# Changing a minibinder against the leucine-responsive regulatory protein

The starting design is a 64-residue minibinder with three helices and a trailing loop. It has no reliably predicted placement on its target, the leucine-responsive regulatory protein of Escherichia coli. Nothing here is measured in a laboratory: every structure is computed, and every effect is judged from the modelled interface.

Target sequence: VDSKKRPGKDLDRIDRNILNELQKDGRISNVELSKRVGLSPTPCLERVRRLERQGFIQGYTALLNPHYLDASLLVFVEITLNRGAPDVFEQFNTAVQKLEEIQECHLVSGDFDYLLKTRVPDMSAYRKLLGETLLRLPGVNDTRTYVVMEEVKQSNRLVIKTR

Starting binder: NEPELTRRMNRALLAGDRAGADRALEAMRRAGVAPADLAVWRQFVDDYFTKGPRQATLTFDFSQ

Backbone model:
């Protein structure tokens, strides 16, 4: 019960190759995956299922094109909280978790408290989100809005060294 | 529409093309972008060229 916190130290080279292939194409068939990593299909499938059970693979999802789906305006928002209330950060965290419009929210070091990422269709949508939602979050004292002018690179890939 | 015009505006800004940015703003107006939203984009373009790119953020006025 107490030793189950160490599964990451048990990855072998084939496990690492499986993870790399799945990062490239999460829809790869087990037959094709097994071929690429040098296994027959049955042991390959068992390894994938073990990696899922152990939490190395948290899930699979589609990557959507926001420009085709009314989400063309990418905005980052710096938020500073008024520190007058002792639990204001917990209140803010609870409230922001409920906002589906917010893709990322990070408590950061530096001159402000939170960095938020959101995708909205246009300025009208962002104005509404800012004025009706973000500025009404618990403790919000100040915001600063950055429009993304060019998406130079976006990747969730983890570098997994196989040797 | 506004998303495509925004992309055109941003490309003009990155190229240092004030006239191109102004044309994109005018196209937004003709396309029916609300005056309050157009004002935010106009201030952004103005700040970009007068204060510099590092000082150009989106500013909003929620006063009545």
């Amino acid at each position: 019960v107490d030793s189950k916190k160490r599964p990451g130290k048990d990855l072998d080279r084939i496990d690492r190759n499986i993870l790399n292939e799945l990062q490239k194409d999460g829809r790869i068939s087990n037959v094709e995956l097994s071929k690429r990593v040098g296994l027959s299909p049955t042991p390959c499938l068992e390894r994938v299922r073990r990696l899922e059970r152990q939490g190395f693979i948290q899930g699979y999802t589609a990557l959507l094109n926001p420009h085709y789906l009314d989400a063309s305006l990418l905005v980052f928002v710096e938020i500073t909280l008024n520190r007058g209330a002792p639990d204001v950060f917990e209140q803010f965290n609870t409230a922001v978790q409920k906002l589906e419009e917010i893709q990322e929210c990070h408590l950061v070091s530096g001159d402000f408290d939170y960095l938020l990422k959101t995708r909205v269709p246009d300025m009208s949508a962002y104005r509404k989100l800012l004025g009706e939602t973000l500025l009404r979050l618990p403790g919000v004292n100040d915001t600063r809005t950055y429009v993304v002018m060019e998406e130079v690179k976006q990747s969730n890939r983890l570098v997994i060294k196989t040797r | 529409n506004e998303p495509e015009l925004t992309r055109r505006m941003n490309r003009a800004l990155l190229a240092g093309d004030r006239a191109g940015a102004d044309r994109a703003l005018e196209a937004m107006r003709r396309a029916g972008v609300a005056p309050a939203d157009l004002a935010v984009w106009r201030q952004f373009v103005d700040d970009y060229f007068t204060k510099g790119p590092r000082q150009a953020t989106l500013t909003f006025d929620f006063s009545q």

Each mutant is built on, and compared with, the parent sequence, meaning the best design so far. All changes are in the binder.

Mutant 1. Next to the parent sequence, the F62L mutant is predicted to bind probably less well. Leucine keeps this loop position hydrophobic but gives up the aromatic ring. Neither version is placed reliably, so contacts cannot explain the result. Phe62 stays.

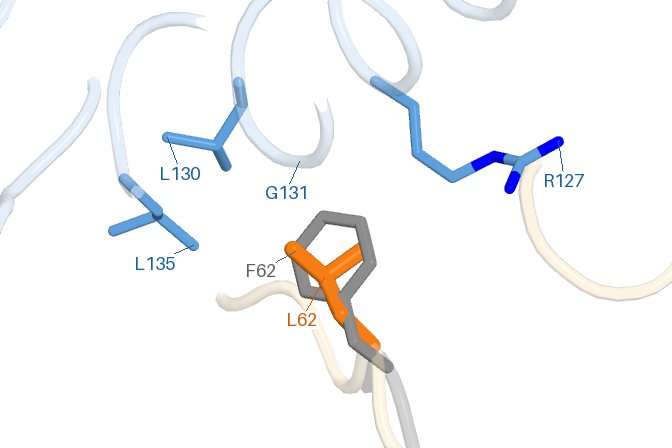
F62L, with the old side chain gray, the new one orange, and target Arg127, Leu130, Gly131 and Leu135 blue. Here and below, any dashes link polar atoms that lie close in one sampled model; a bond that most other predictions lack is treated as absent in the text.

Mutant 2. T57V is expected to make the binder tighter than the parent sequence. A defined pose emerges, with Val57 in the loop resting against target Arg144 and Tyr146. Valine has a methyl in place of threonine's hydroxyl, which may suit the tyrosine ring and the arginine's hydrocarbon stem. The change is carried forward.

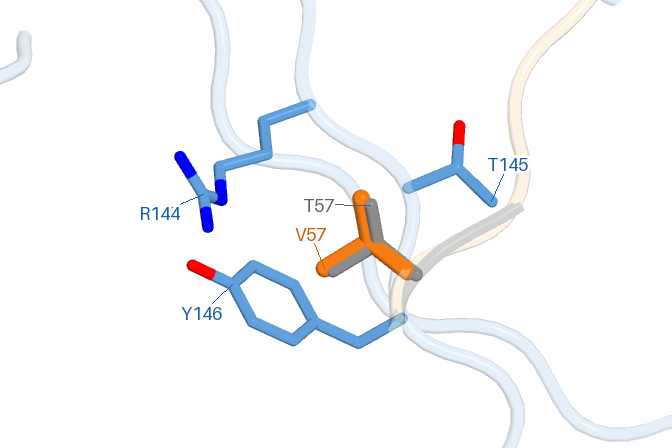
T57V with target Arg144, Thr145 and Tyr146.

Mutant 3. The L58H mutant loses predicted affinity. In the parent's loop, Leu58 lies against target Met123, Thr145 and Val147, and its backbone hydrogen-bonds to that of Thr145. With histidine the pose becomes uncertain, perhaps because a polar ring fits this largely hydrophobic patch poorly. Leu58 stays.

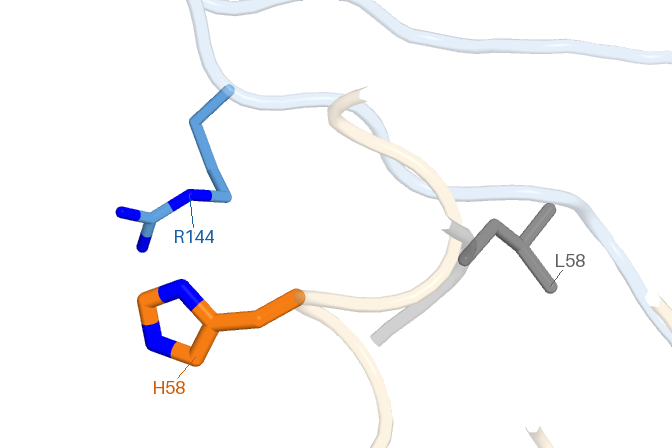
L58H with target Arg144, the old binder overlaid on the new pose.

Mutant 4. The V57W mutant, set against the parent sequence, is modelled as a far weaker binder. Valine's fit against target Arg144 and Tyr146 gives way to an unresolved placement. The indole is plausibly too bulky for a loop running so close to the target's strand. Val57 stays.

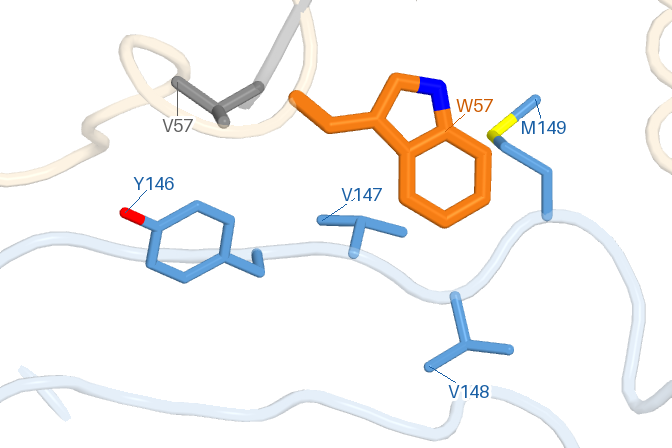
V57W with target Tyr146, Val147, Val148 and Met149, the old binder overlaid on the new pose.

Mutant 5. If V57D is made, binding is predicted to be far poorer. Target Arg144 might seem a natural partner for aspartate, yet the binder loses its defined pose. Putting a charge where valine packs may cost more in lost hydration than it repays. The change is dropped.

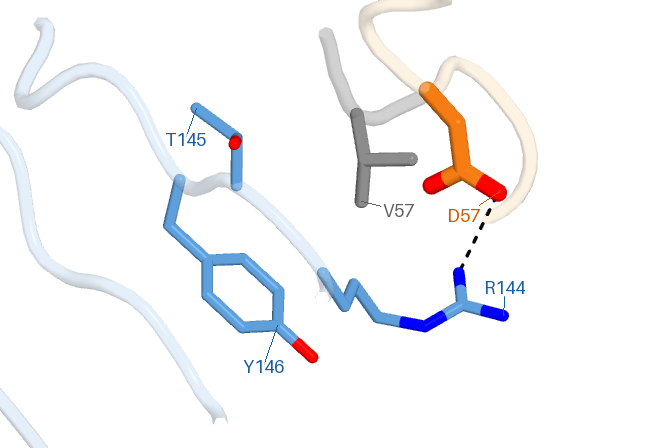
V57D with target Arg144, Thr145 and Tyr146.

Mutant 6. The pair N10F and V57T is computed to be affinity-enhancing. In the first helix, Asn10 touches only target Met149, whereas Phe10 also reaches Val147, presumably covering this hydrophobic surface better. Thr57 keeps the contact with target Tyr146 but not Arg144. Because V57T restores the original residue, this mutant differs from the start by N10F alone, which therefore accounts for the gain over the start. Both changes are carried forward.

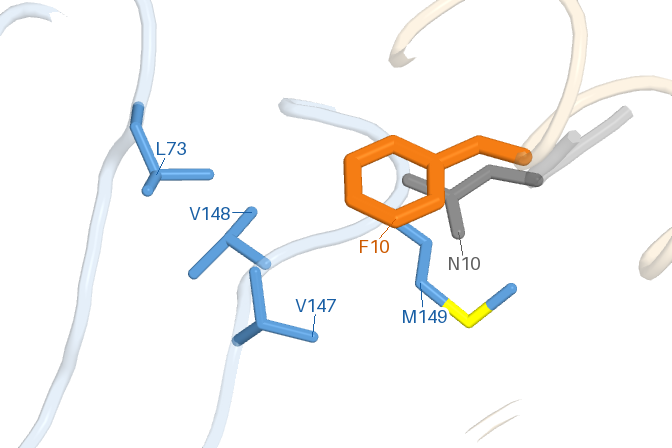
N10F with target Leu73, Val147, Val148 and Met149.

Mutant 7. Next to the parent sequence, the L13M mutant is predicted to bind slightly better. Either side chain reaches from the first helix to target Met149, though flexible, unbranched methionine may settle against it more closely. Met13 is kept.

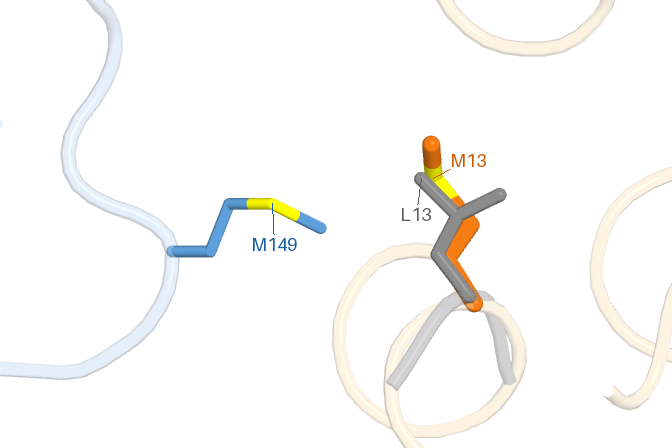
L13M with target Met149.

Mutant 8. R7E is expected to make the binder neither tighter nor looser. Arg7, in the first helix, only grazes target His67 and Ser72, and Glu7 has no lasting partner. Elsewhere, the backbone of binder Ala36 gains a hydrogen bond to target Arg127, while binder Thr57 and Phe62 meet target Arg144 and Arg127, respectively. These additions bring no clear benefit, and the parent is unchanged.

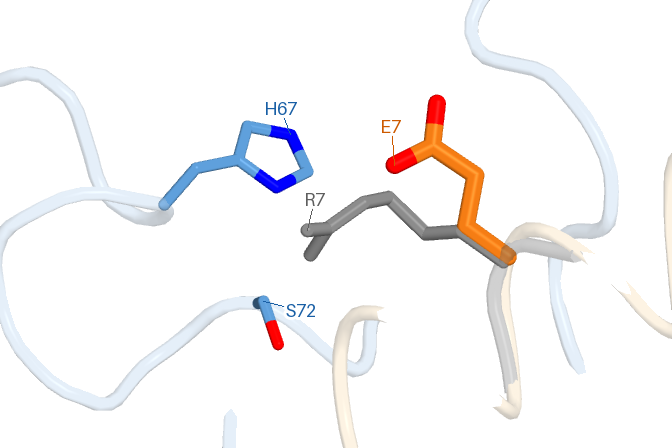
R7E with target His67 and Ser72.

Mutant 9. The mutant combining N1S, A36P, D46S and Q55E gains a little predicted affinity. Position 36, in the third helix, brushes target Arg127 before and after. Positions 1 and 55 in loops and 46 in the third helix make no consistent contact either way, and binder Leu58 loses touch with target Met123. The contacts do not explain the gain, and no single change can be credited. All four are carried forward.

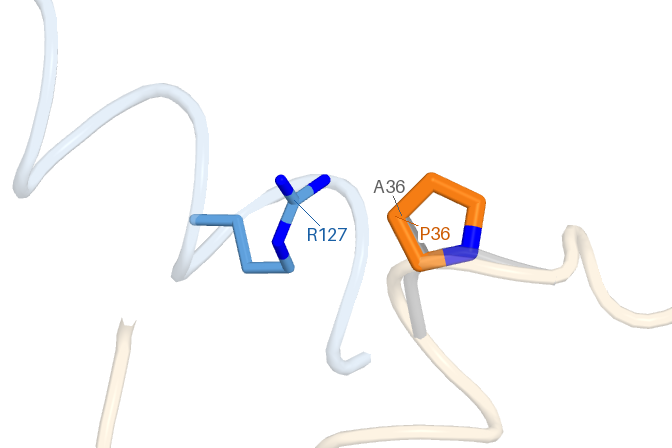
A36P with target Arg127.

Mutant 10. Set against the parent sequence, the mutant with M13N, A31S, P36E and T57V is modelled as a far weaker binder. In the parent, Met13 meets target Met149, Thr57 meets target Tyr146, Pro36 skims target Arg127, and Ala31 in the second helix has no regular partner. The mutant cannot be placed reliably. Losing hydrophobic Met13 is one plausible cause, but the four effects cannot be separated. None of the changes is kept.

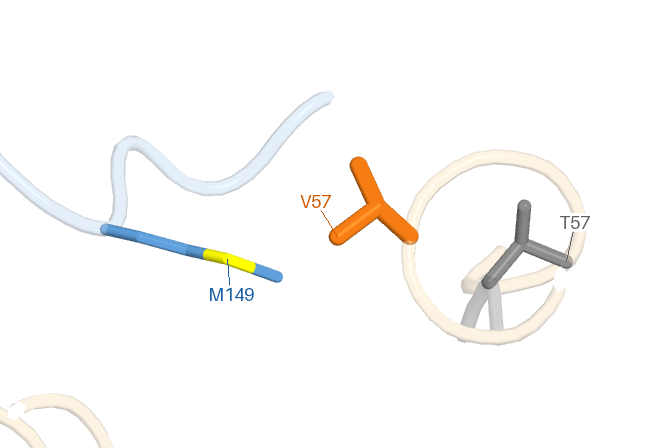
T57V with target Met149, the old binder overlaid on the new pose.

Mutant 11. If A34E is made, predicted binding is comparable. Neither alanine nor glutamate engages the target from this loop, which may be why a new charge is tolerated. Binder Leu58 regains target Met123 without evident benefit. Ala34 stays.

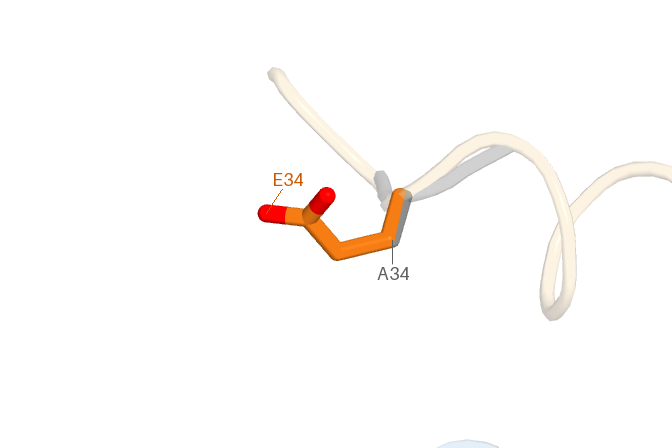
A34E, with no target residue near enough to draw.

Mutant 12. S46A is computed to be affinity-neutral. This third-helix position holds no stable contact with either side chain. Binder Pro3 now meets target Ser72 and binder Arg7 hydrogen-bonds to target His67, apparently adding little. Ser46 stays.

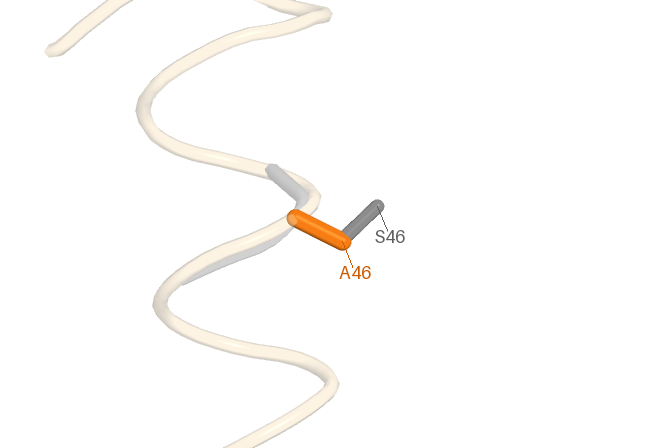
S46A, with no target residue near enough to draw.

Mutant 13. Next to the parent sequence, the W41V mutant is predicted to bind far worse. From the third helix, Trp41 spans target Leu73, Met123 and Val147, while valine reaches only Met123. Binder Asp37 and Val40 also come away from target Met123, and binder Phe44 from target Met149. New contacts from binder Glu2 to target Ser124 and binder Pro3 to target Pro121 do not compensate. The large ring seems to seat the whole helix, and Trp41 stays.

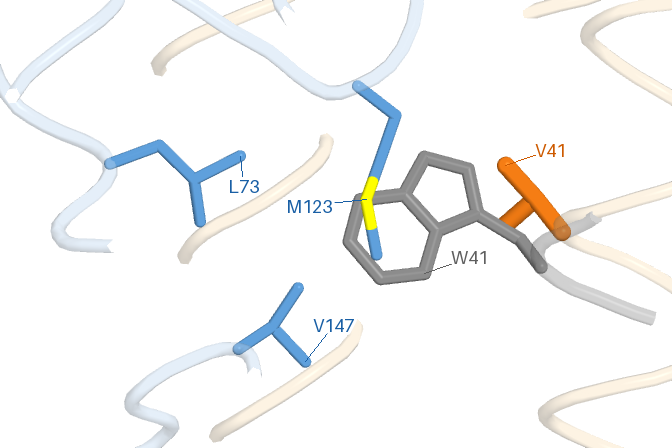
W41V with target Leu73, Met123 and Val147.

Mutant 14. R7E, made in the current parent sequence, is expected to give a slightly tighter binder. Arginine's glancing contact with target His67 and Ser72 again disappears, and glutamate finds no steady partner. This time binder Leu58 recovers target Met123, although the same recovery brings no gain in mutant 11. A marginal change can evidently fare differently in a new background. Glu7 is carried forward.

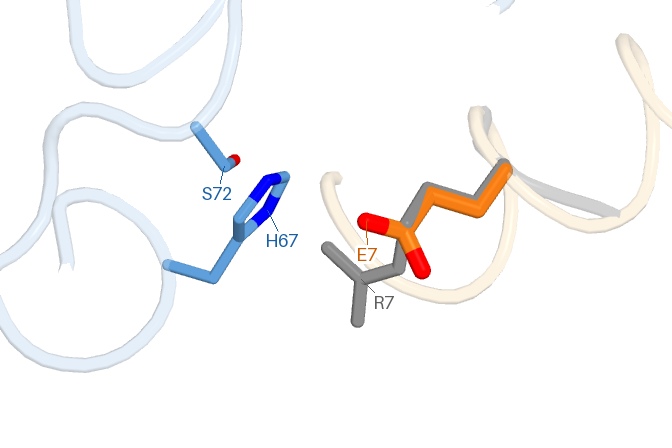
R7E with target His67 and Ser72.

Mutant 15. The E7Q mutant loses predicted affinity. Unlike Glu7, Gln7 lightly touches target Ser72 and Met149, and binder Leu58 slips off target Met123. The two side chains are similar in size, so the negative charge may help indirectly, but no direct contact shows how. Glu7 stays.

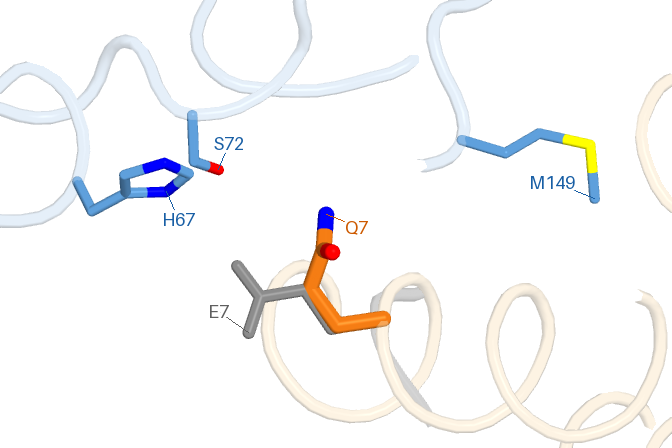
E7Q with target His67, Ser72 and Met149.

Mutant 16. The D37W mutant, set against the parent sequence, is modelled as a far weaker binder. Asp37, in the third helix, rests on target Met123 and Ser124 and forms a salt bridge with target Arg127. Tryptophan touches all three and hydrogen-bonds to Ser124, but cannot pair charges. Binder Phe10 gains target Leu73 and binder Phe62 gains Arg127, yet target Thr145 loses both its backbone hydrogen bond with binder Leu58 and its contact with binder Phe60. The missing salt bridge and a disturbed loop probably outweigh the added packing. Asp37 stays.

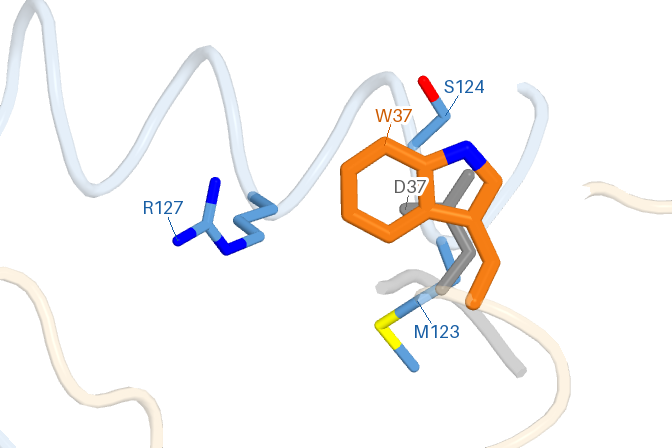
D37W with target Met123, Ser124 and Arg127.

The best design overall is mutant 14, which carries N1S, R7E, N10F, L13M, A36P, D46S and Q55E. Its predicted binding is far better than that of the start, and its interface is modelled with moderate confidence.

Final binder: SEPELTERMFRAMLAGDRAGADRALEAMRRAGVAPPDLAVWRQFVSDYFTKGPREATLTFDFSQ

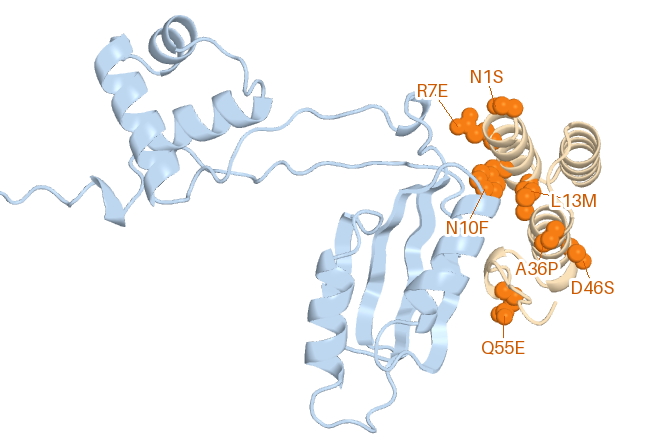
The final complex, with the target pale blue, the binder pale orange, and side chains that differ from the start as orange spheres.

Against this target, the predictions favor a broad hydrophobic face with aromatic anchors. Binder Trp41 covers target Leu73, Met123 and Val147, and binder Phe10 covers target Val147 and Met149. The binder's Met13, Leu14, Phe44 and Tyr48 surround that same Met149, and its Val40 adds to the contact with Met123, though of these five only position 13 is varied.

The predictions also favor a loop held along the target's strand, with a small, branched threonine or valine at binder position 57 and leucine at 58, whose backbone pairs with target Thr145. Further along, binder Phe60 and Phe62 cover the target's helical surface around Leu130, with tentative support for keeping the ring at 62. The key polar feature appears to be the salt bridge from binder Asp37 to target Arg127, and glutamate is mildly preferred at binder position 7.

They disfavor a bulky or acidic side chain at binder position 57, histidine at 58, a small side chain at 41, and a large aromatic in place of the acid at 37. Extra contacts elsewhere do not appear to make up for disturbing these central positions.